# Binder design against a gene transfer agent family protein

The target is a gene transfer agent family protein from Devosiaceae.

Target sequence: MANPIKGEVELEAGDQVYTLRLSVNAIVELEDALGIGINQIAGKFSDTANMRLGDWRTMLWAALRDRHPETSMEMAGDVLTEAGVPAVVAALGQAMQLAFPTAKKEPDRPSRARKRAGTG

Starting binder: SDEEIILIMLMGMLLFAMEAALEIGAMDEEEVEEFRQEFIEKMESSDAEDDEEKREIFAQFAEKLAEIIQKAQRRKRKRRRRRRKEEEE

Predicted starting complex, target first:
């Protein structure tokens, strides 16, 4: 069962349900597979004219490997075909939103309290 | 900033998903326009400094859009199974 607090999203493909997650490791694998860094990836996926089917398959592949570590690029393509591009895009959008939390480190200001005589 | 880059990417993915929903008939043009306008209004009424609030708005709309698309895909699979059964005749 997918848990969105953990960044997980369910994707139905035929009679199968897959769990997608774009963990930090998945993002690194995506960077490696596309040959570009996360800022360039963000540019690629910010404009519908720049998006290619292979880019969506590669992101799906990366998202599948967290819970389905045996996933090959060919298997990701099969899942993409079975689920359909619209469903995959929607699920990956949800997973990507969860991959980059806006977690503010609450800085209760301990550095300000560091008047430092500081030798511990 | 990193948050602006991520928000722009998420917007692009959401827009692509809306176009995909229109293409498969999961939503018509009026429904997509209403969906987009409601999204814009929620984003404009949110606290400009509250990134977490903005992300929650994205999550709500992304979840709803995903459900709409999944329902349409389930109906499509059901029709294919019926067609296969008819072909055995």
């Amino acid at each position: 069962m997918a848990n969105p607090i953990k960044g997980e999203v369910e994707l139905e493909a035929g009679d199968q349900v897959y769990t997608l997650r774009l963990s930090v490791n998945a993002i690194v694998e995506l960077e490696d597979a596309l040959g570009i860094g996360i800022n360039q990836i963000a540019g690629k996926f910010s404009d519908t004219a720049n998006m290619r089917l292979g880019d969506w398959r590669t992101m799906l592949w990366a998202a599948l490997r967290d819970r389905h570590p045996e996933t090959s690029m060919e298997m990701a393509g099969d899942v993409l075909t079975e689920a359909g591009v619209p469903a995959v895009v929607a699920a990956l959008g949800q997973a990507m939103q969860l991959a980059f939390p806006t977690a503010k480190k609450e800085p209760d200001r301990p550095s300000r309290a560091r008047k430092r005589a500081g030798t511990g | 900033s990193d948050e602006e880059i991520i928000l722009i990417m998420l917007m692009g993915m959401l827009l692509f998903a809306m176009e995909a929903a229109l293409e498969i008939g999961a939503m018509d043009e009026e429904e997509v326009e209403e969906f987009r306008q409601e999204f814009i209004e929620k984003m404009e009424s949110s606290d400009a400094e509250d990134d977490e609030e903005k992300r929650e708005i994205f999550a709500q709309f992304a979840e709803k859009l995903a459900e709409i698309i999944q329902k349409a895909q389930r109906r499509k699979r059901k029709r294919r199974r019926r067609r296969r059964k008819e072909e055995e005749e």

All structures and outcomes here are computed rather than measured, with each effect judged by comparing predicted interfaces.

## Round 1: F16L + D51L

F16L + D51L is predicted to impair binding severely relative to the starting design, the first reference. The binder's Phe16, in helix 1, rests against target Thr48, Met51, Trp56 and Val89, whereas its Asp51, in helix 3, only grazes target Thr102. The variant has no reliable bound arrangement, perhaps because leucine cannot cover the largely hydrophobic patch as the ring does.

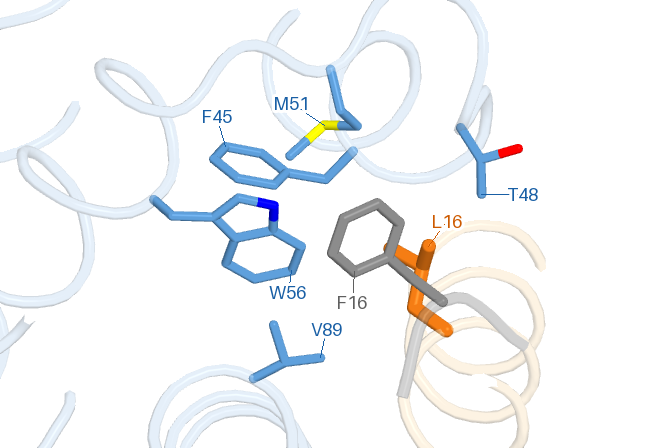
F16L beside target Phe45, Thr48, Met51, Trp56 and Val89, with the old side chain gray, the new one orange and target residues blue. Each close-up shows one of several predicted models, with close polar atoms joined by dashes; the text goes by what most predictions agree on, which may be fewer bonds.

## Round 2: A59Y + R81Y

Predicted affinity is far lower with A59Y + R81Y, and the binder's placement becomes uncertain. In helix 3, binder Ala59 brushes target Gln97, and binder Arg81 forms a salt bridge with target Asp15. Tyrosine adds bulk at the first site and removes the charge at the second, and either could be costly.

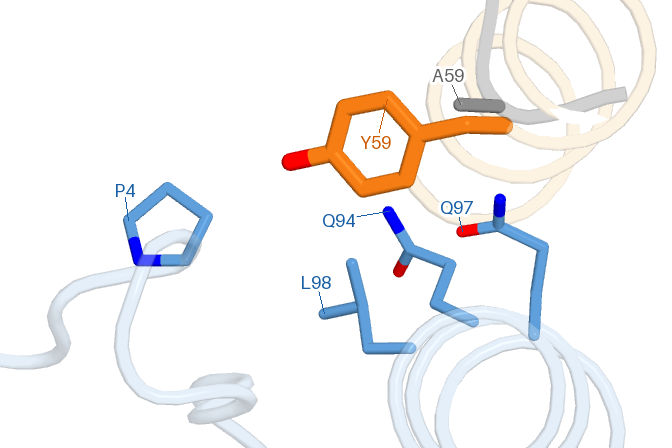
A59Y, laid onto the reference pose, near target Gln94, Gln97 and Leu98.

## Round 3: M13V + A66S

M13V + A66S is computed to be strongly unfavorable, leaving no dependable model of the complex. Binder Met13 reaches from helix 1 to target Phe45, Trp56, Met59, Leu92, Gly93 and Met96. Short, branched valine probably underfills this hydrophobic pocket. The serine, which replaces an alanine just touching target Ala90 and Gln94, may also contribute.

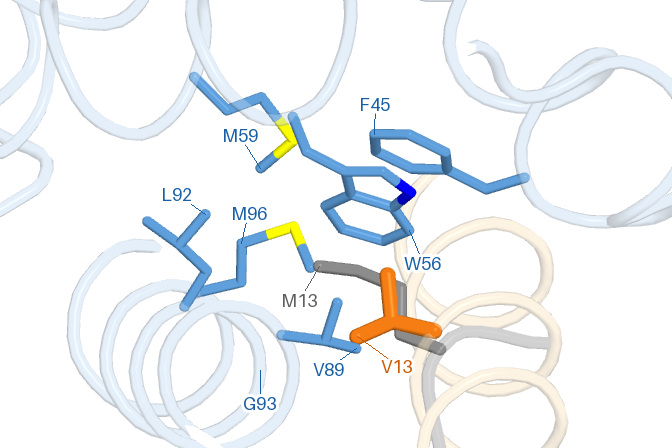
M13V among target Phe45, Trp56, Met59, Leu92 and Met96.

## Round 4: F16W + A66D

With F16W + A66D, predicted affinity is much lower, and the binder cannot be placed with confidence. Tryptophan may fit poorly where binder Phe16 meets target Trp56 and Val89. Aspartate brings a short, charged side chain toward target Ala90, where it could be hard to solvate.

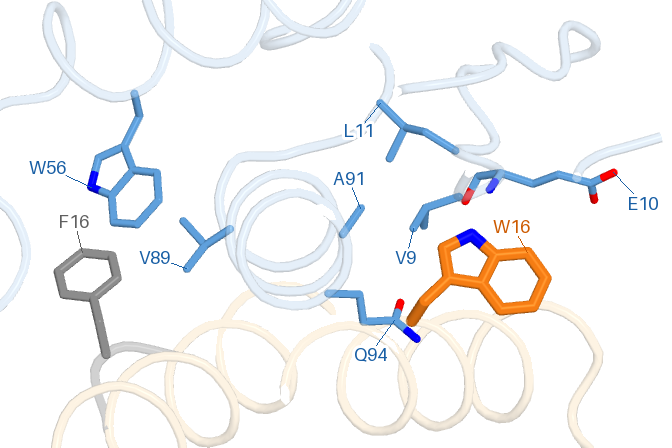
F16W, laid onto the reference pose, with target residues including Trp56 and Val89.

## Round 5: F58I + R77I

F58I + R77I is predicted to be harmful. In helix 3, binder Phe58 skims target Gln97, while binder Arg77 hydrogen-bonds to the backbone of target Glu12 and lies against Gly14. Isoleucine offers neither a flat ring nor a side-chain hydrogen bond, though the variant's pose is too uncertain to show which loss matters.

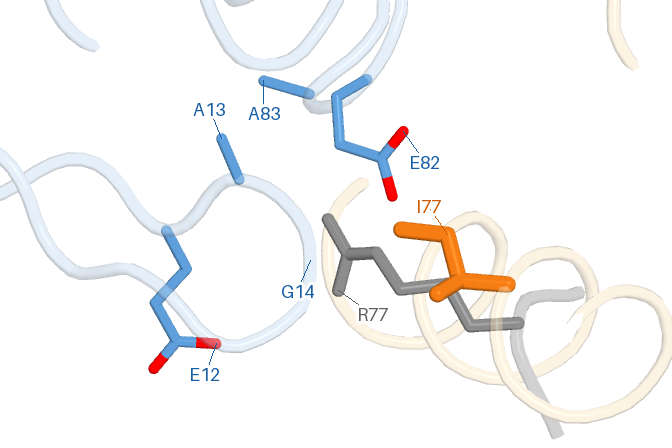
R77I near target Glu12, Gly14 and Ala83.

## Round 6: E19S + A20W

E19S + A20W is predicted to impair binding heavily, and no trustworthy pose emerges. In helix 1, binder Glu19 has only a marginal contact with target Thr48, but binder Ala20 sits against target Pro86. A rigid indole may be too large for that spot.

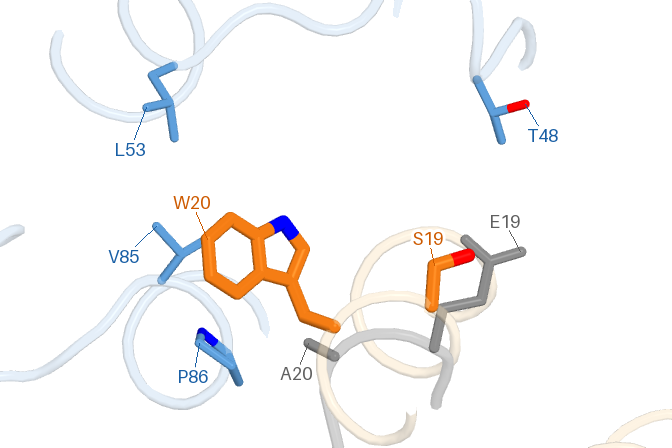
E19S + A20W near target Thr48, Leu53, Val85 and Pro86.

## Round 7: D2L + A20L

D2L + A20L is predicted to improve binding greatly and becomes the reference. Where binder Ala20 met only target Pro86, leucine also reaches Val85 and Val89. Binder Ile5 gains target Asn39, and binder Ala17 loosens from target Ala90. Neither residue at binder position 2 holds a steady contact here, so better hydrophobic filling at position 20 is the likelier explanation, although it is not tested alone.

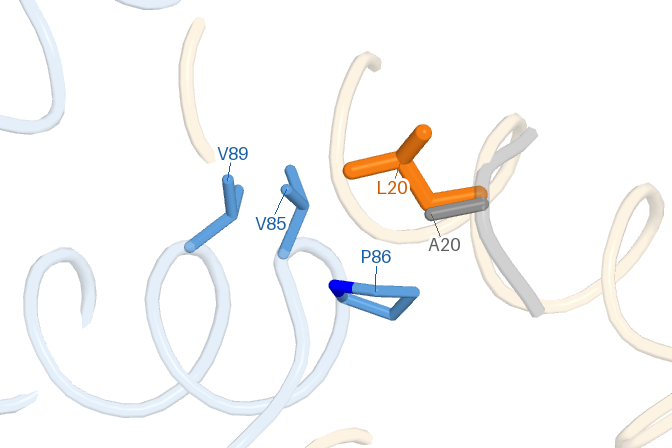
A20L beside target Val85, Pro86 and Val89.

## Round 8: E19K + A59S

Predicted affinity is lower for E19K + A59S than for the new reference. Binder positions 19 and 59 keep their faint contacts with target Thr48 and Gln97, respectively, and binder Glu52 gains target Lys105. The contacts do not explain the decline.

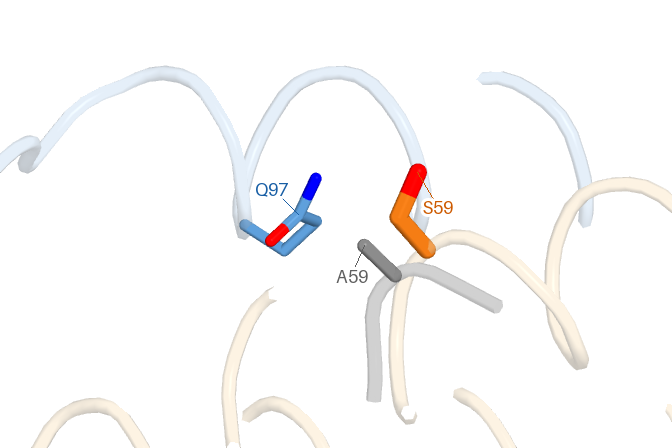
A59S beside target Gln97.

## Round 9: E3H + E19H

E3H + E19H is computed to be unfavorable. The binder's two glutamates lightly touch target Thr102 and Thr48, and neither histidine keeps a steady contact. Elsewhere, binder Met9 gains target Ile41, and binder Arg55 adds a hydrogen bond to target Gln97. These small shifts offer no clear cause.

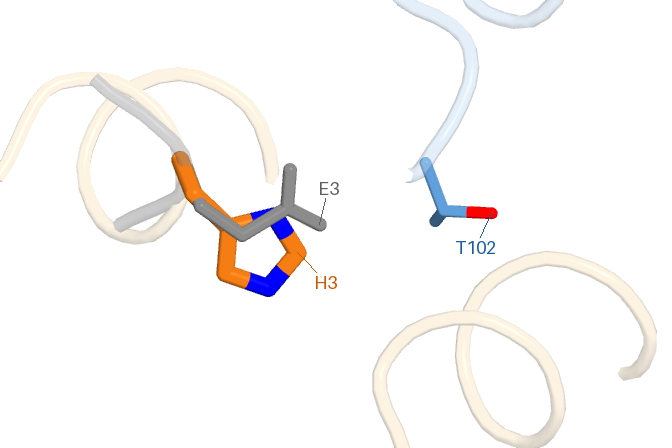
E3H near target Thr102.

## Round 10: R55Q + A66N

R55Q + A66N is predicted to impair binding. Binder Arg55, in helix 3, hydrogen-bonds to the backbone of target Gln97 and Phe100, but glutamine retains only a contact with Thr102. Binder Asn66 adds target Ala91 and a hydrogen bond to Gln94, and binder Leu2 and Ile6 reach target Ile38. Losing the arginine's anchorage plausibly outweighs these gains.

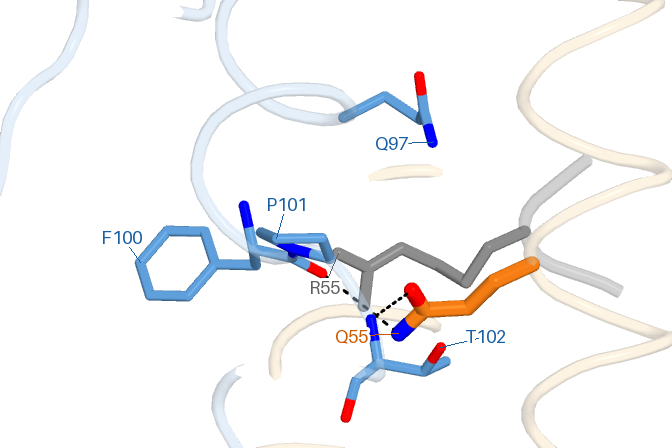
R55Q near target Gln97, Phe100, Pro101 and Thr102.

## Round 11: G12L + F58T

G12L + F58T is predicted to be very harmful, with no credible docking arrangement. Binder Gly12, in helix 1, lies just within reach of target Phe45, Ser46, Thr48 and Met51, a partly polar rim that may not suit a branched hydrophobe. Threonine also removes the binder's ring near target Gln97, echoing the loss in round 5.

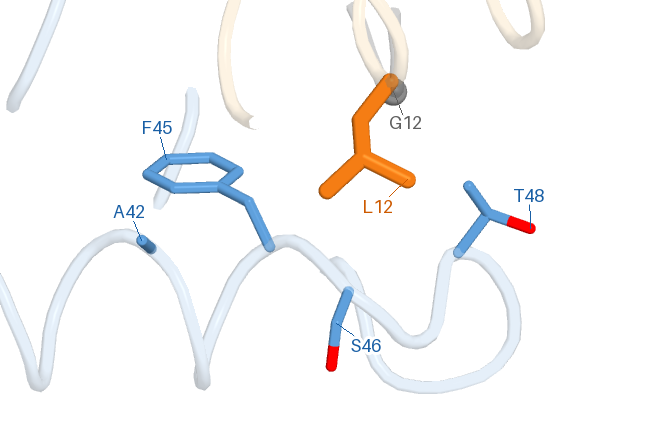
G12L near target Ala42, Phe45, Ser46 and Thr48.

## Round 12: F16Y + L20F

Predicted affinity is far lower after F16Y + L20F, and the pose is unresolved. Tyrosine brings a hydroxyl to the patch of target Met51, Trp56 and Val89. Phenylalanine puts a rigid ring where binder Leu20 fits against target Val85, Pro86 and Val89. Either could disturb these neighboring hydrophobic sites.

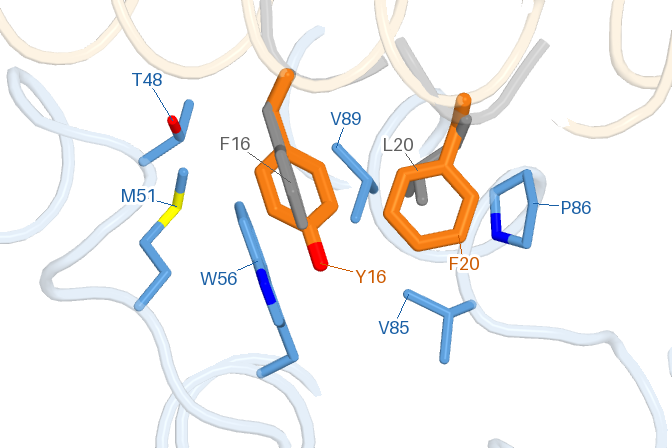
F16Y + L20F near target Met51, Trp56, Val85, Pro86 and Val89.

## Round 13: A17L + A66V

A17L + A66V is computed to be highly unfavorable. Binder Ala17 and Ala66 both lie near target Ala90, but their larger replacements meet Pro86 instead, with Leu17 also touching Val89. Binder Leu10, Leu20 and Ile24 lose target Met96, Val89 and Pro86, respectively. Despite some new contacts elsewhere, the added bulk appears to push the binder out of register.

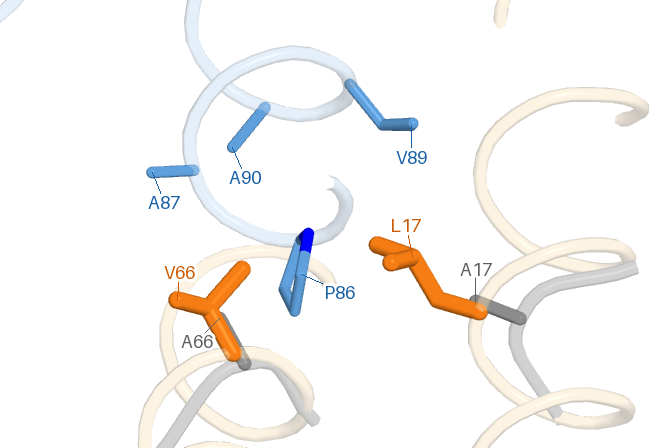
A17L + A66V near target Pro86, Ala87, Val89 and Ala90, with the old binder laid onto the new pose.

## Round 14: I6M + R74Y

I6M + R74Y is predicted to impair binding sharply. Methionine keeps binder Ile6's contact with target Phe100, but tyrosine forfeits binder Arg74's salt bridge to target Glu12. Binder Arg81 also loses target Asp15, and binder Arg55 its hydrogen bond to the target's Phe100 backbone. The weakened charge pairing is a plausible cause.

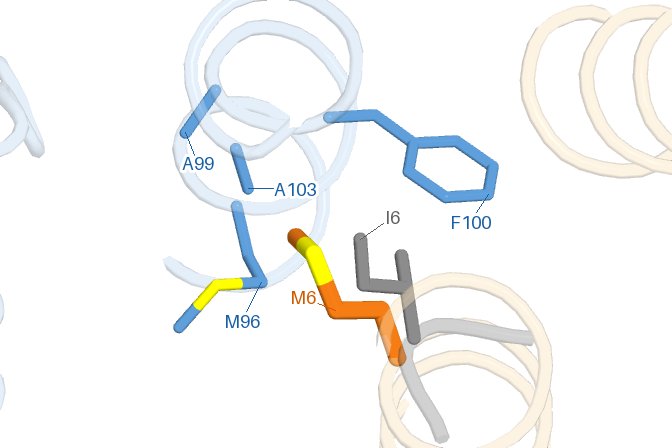
I6M near target Met96, Ala99, Phe100 and Ala103.

## Round 15: G12K + A66R

G12K + A66R is predicted to be helpful and is carried forward as the reference. Binder Lys12 lies against target Ser46, while binder Arg66 keeps target Ala90 and hydrogen-bonds to the backbone of Glu10. Contacts shift along helix 1, where binder Leu2 gains target Ile38 and binder Met13 loses target Met96. Unlike the earlier replacements at these positions, both side chains are long, flexible and positively tipped, which may let them cross the surface to polar surroundings.

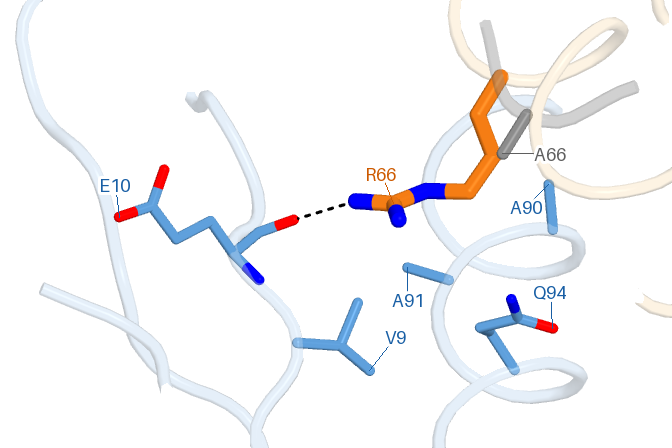
A66R near target Val9, Glu10, Ala90, Ala91 and Gln94.

## Round 16: D51L + A59M

D51L + A59M leaves predicted affinity essentially unchanged, so the reference stands. Binder Leu51 touches target Thr102 more fully than aspartate does, and Met59 of the binder spreads over target Gln94, Gln97 and Leu98. Binder Met13 and Ala17, however, lose target Gly93 and Ala90, so gains and losses may cancel. The tolerance of D51L here points toward F16L as the problem in round 1, though the backgrounds differ.

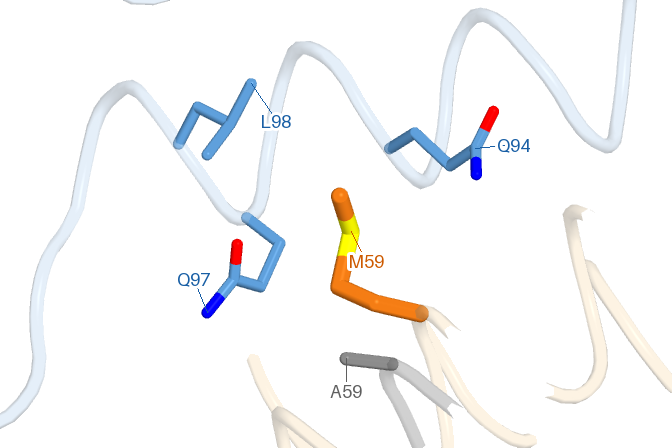
A59M near target Gln94, Gln97 and Leu98.

## Round 17: F58Y + A62V

F58Y + A62V is computed to be favorable and becomes the reference. Binder Tyr58 preserves the ring's contacts with target Gly93 and Gln97 and adds hydrogen bonds to the backbone of Gly93 and Gln94. Binder Val62 settles against target Ala90 and Gln94, where alanine only grazed Gln94. Together they seem to tighten helix 3 against the target, although binder Met13 loses target Met59 and Gly93.

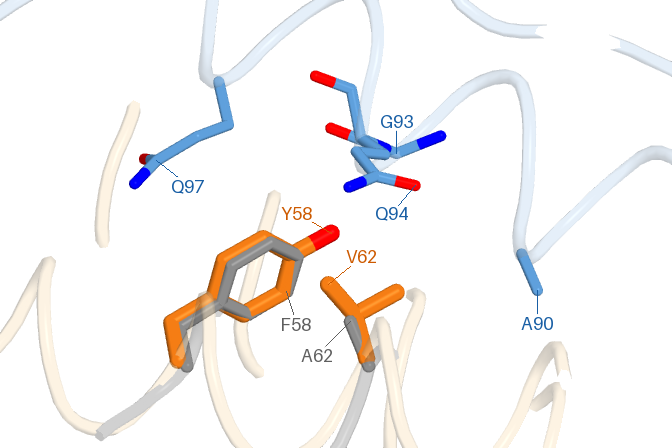
F58Y + A62V beside target Ala90, Gly93, Gln94 and Gln97.

## What the target wants from a binder

The best design carries D2L + G12K + A20L + F58Y + A62V + A66R. Its interface is modelled with confidence, and its predicted affinity is far higher than the starting design's.

Final binder: SLEEIILIMLMKMLLFAMELALEIGAMDEEEVEEFRQEFIEKMESSDAEDDEEKREIYAQFVEKLREIIQKAQRRKRKRRRRRRKEEEE

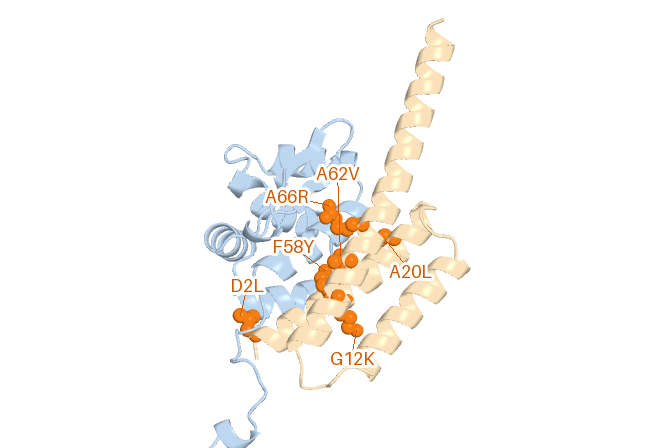
The final complex, with the target pale blue, the binder pale orange and side chains that differ from the start as orange spheres.

Because every replacement comes with a partner, preferences at single positions remain inferences. In binder helix 1, the predictions favor a hydrophobic face with side chains sized to their sites. Met13 and Phe16 cover target Trp56 and Val89, Leu20 meets target Val85 and Pro86, and Ala17 stays small. Binder Leu2, Ile6, Met9 and Leu10 extend this face across target Ile38, Phe100, Phe45 and Met96, with binder Lys12 at the polar edge.

In binder helix 3, they favor a hydrogen-bonding ring at 58 and a compact hydrophobe at 62. Arginines at 55, 66 and 77 reach the target's backbone, while those at 74 and 81 pair with target Glu12 and Asp15.

The predictions argue against shortening binder Met13, replacing Phe16, putting aromatics at 20, crowding 17 and 66 with branched hydrophobes, removing the ring at 58 or giving up the arginines. Extra contacts alone do not ensure higher predicted affinity, and they seem most useful when the existing anchors stay in place.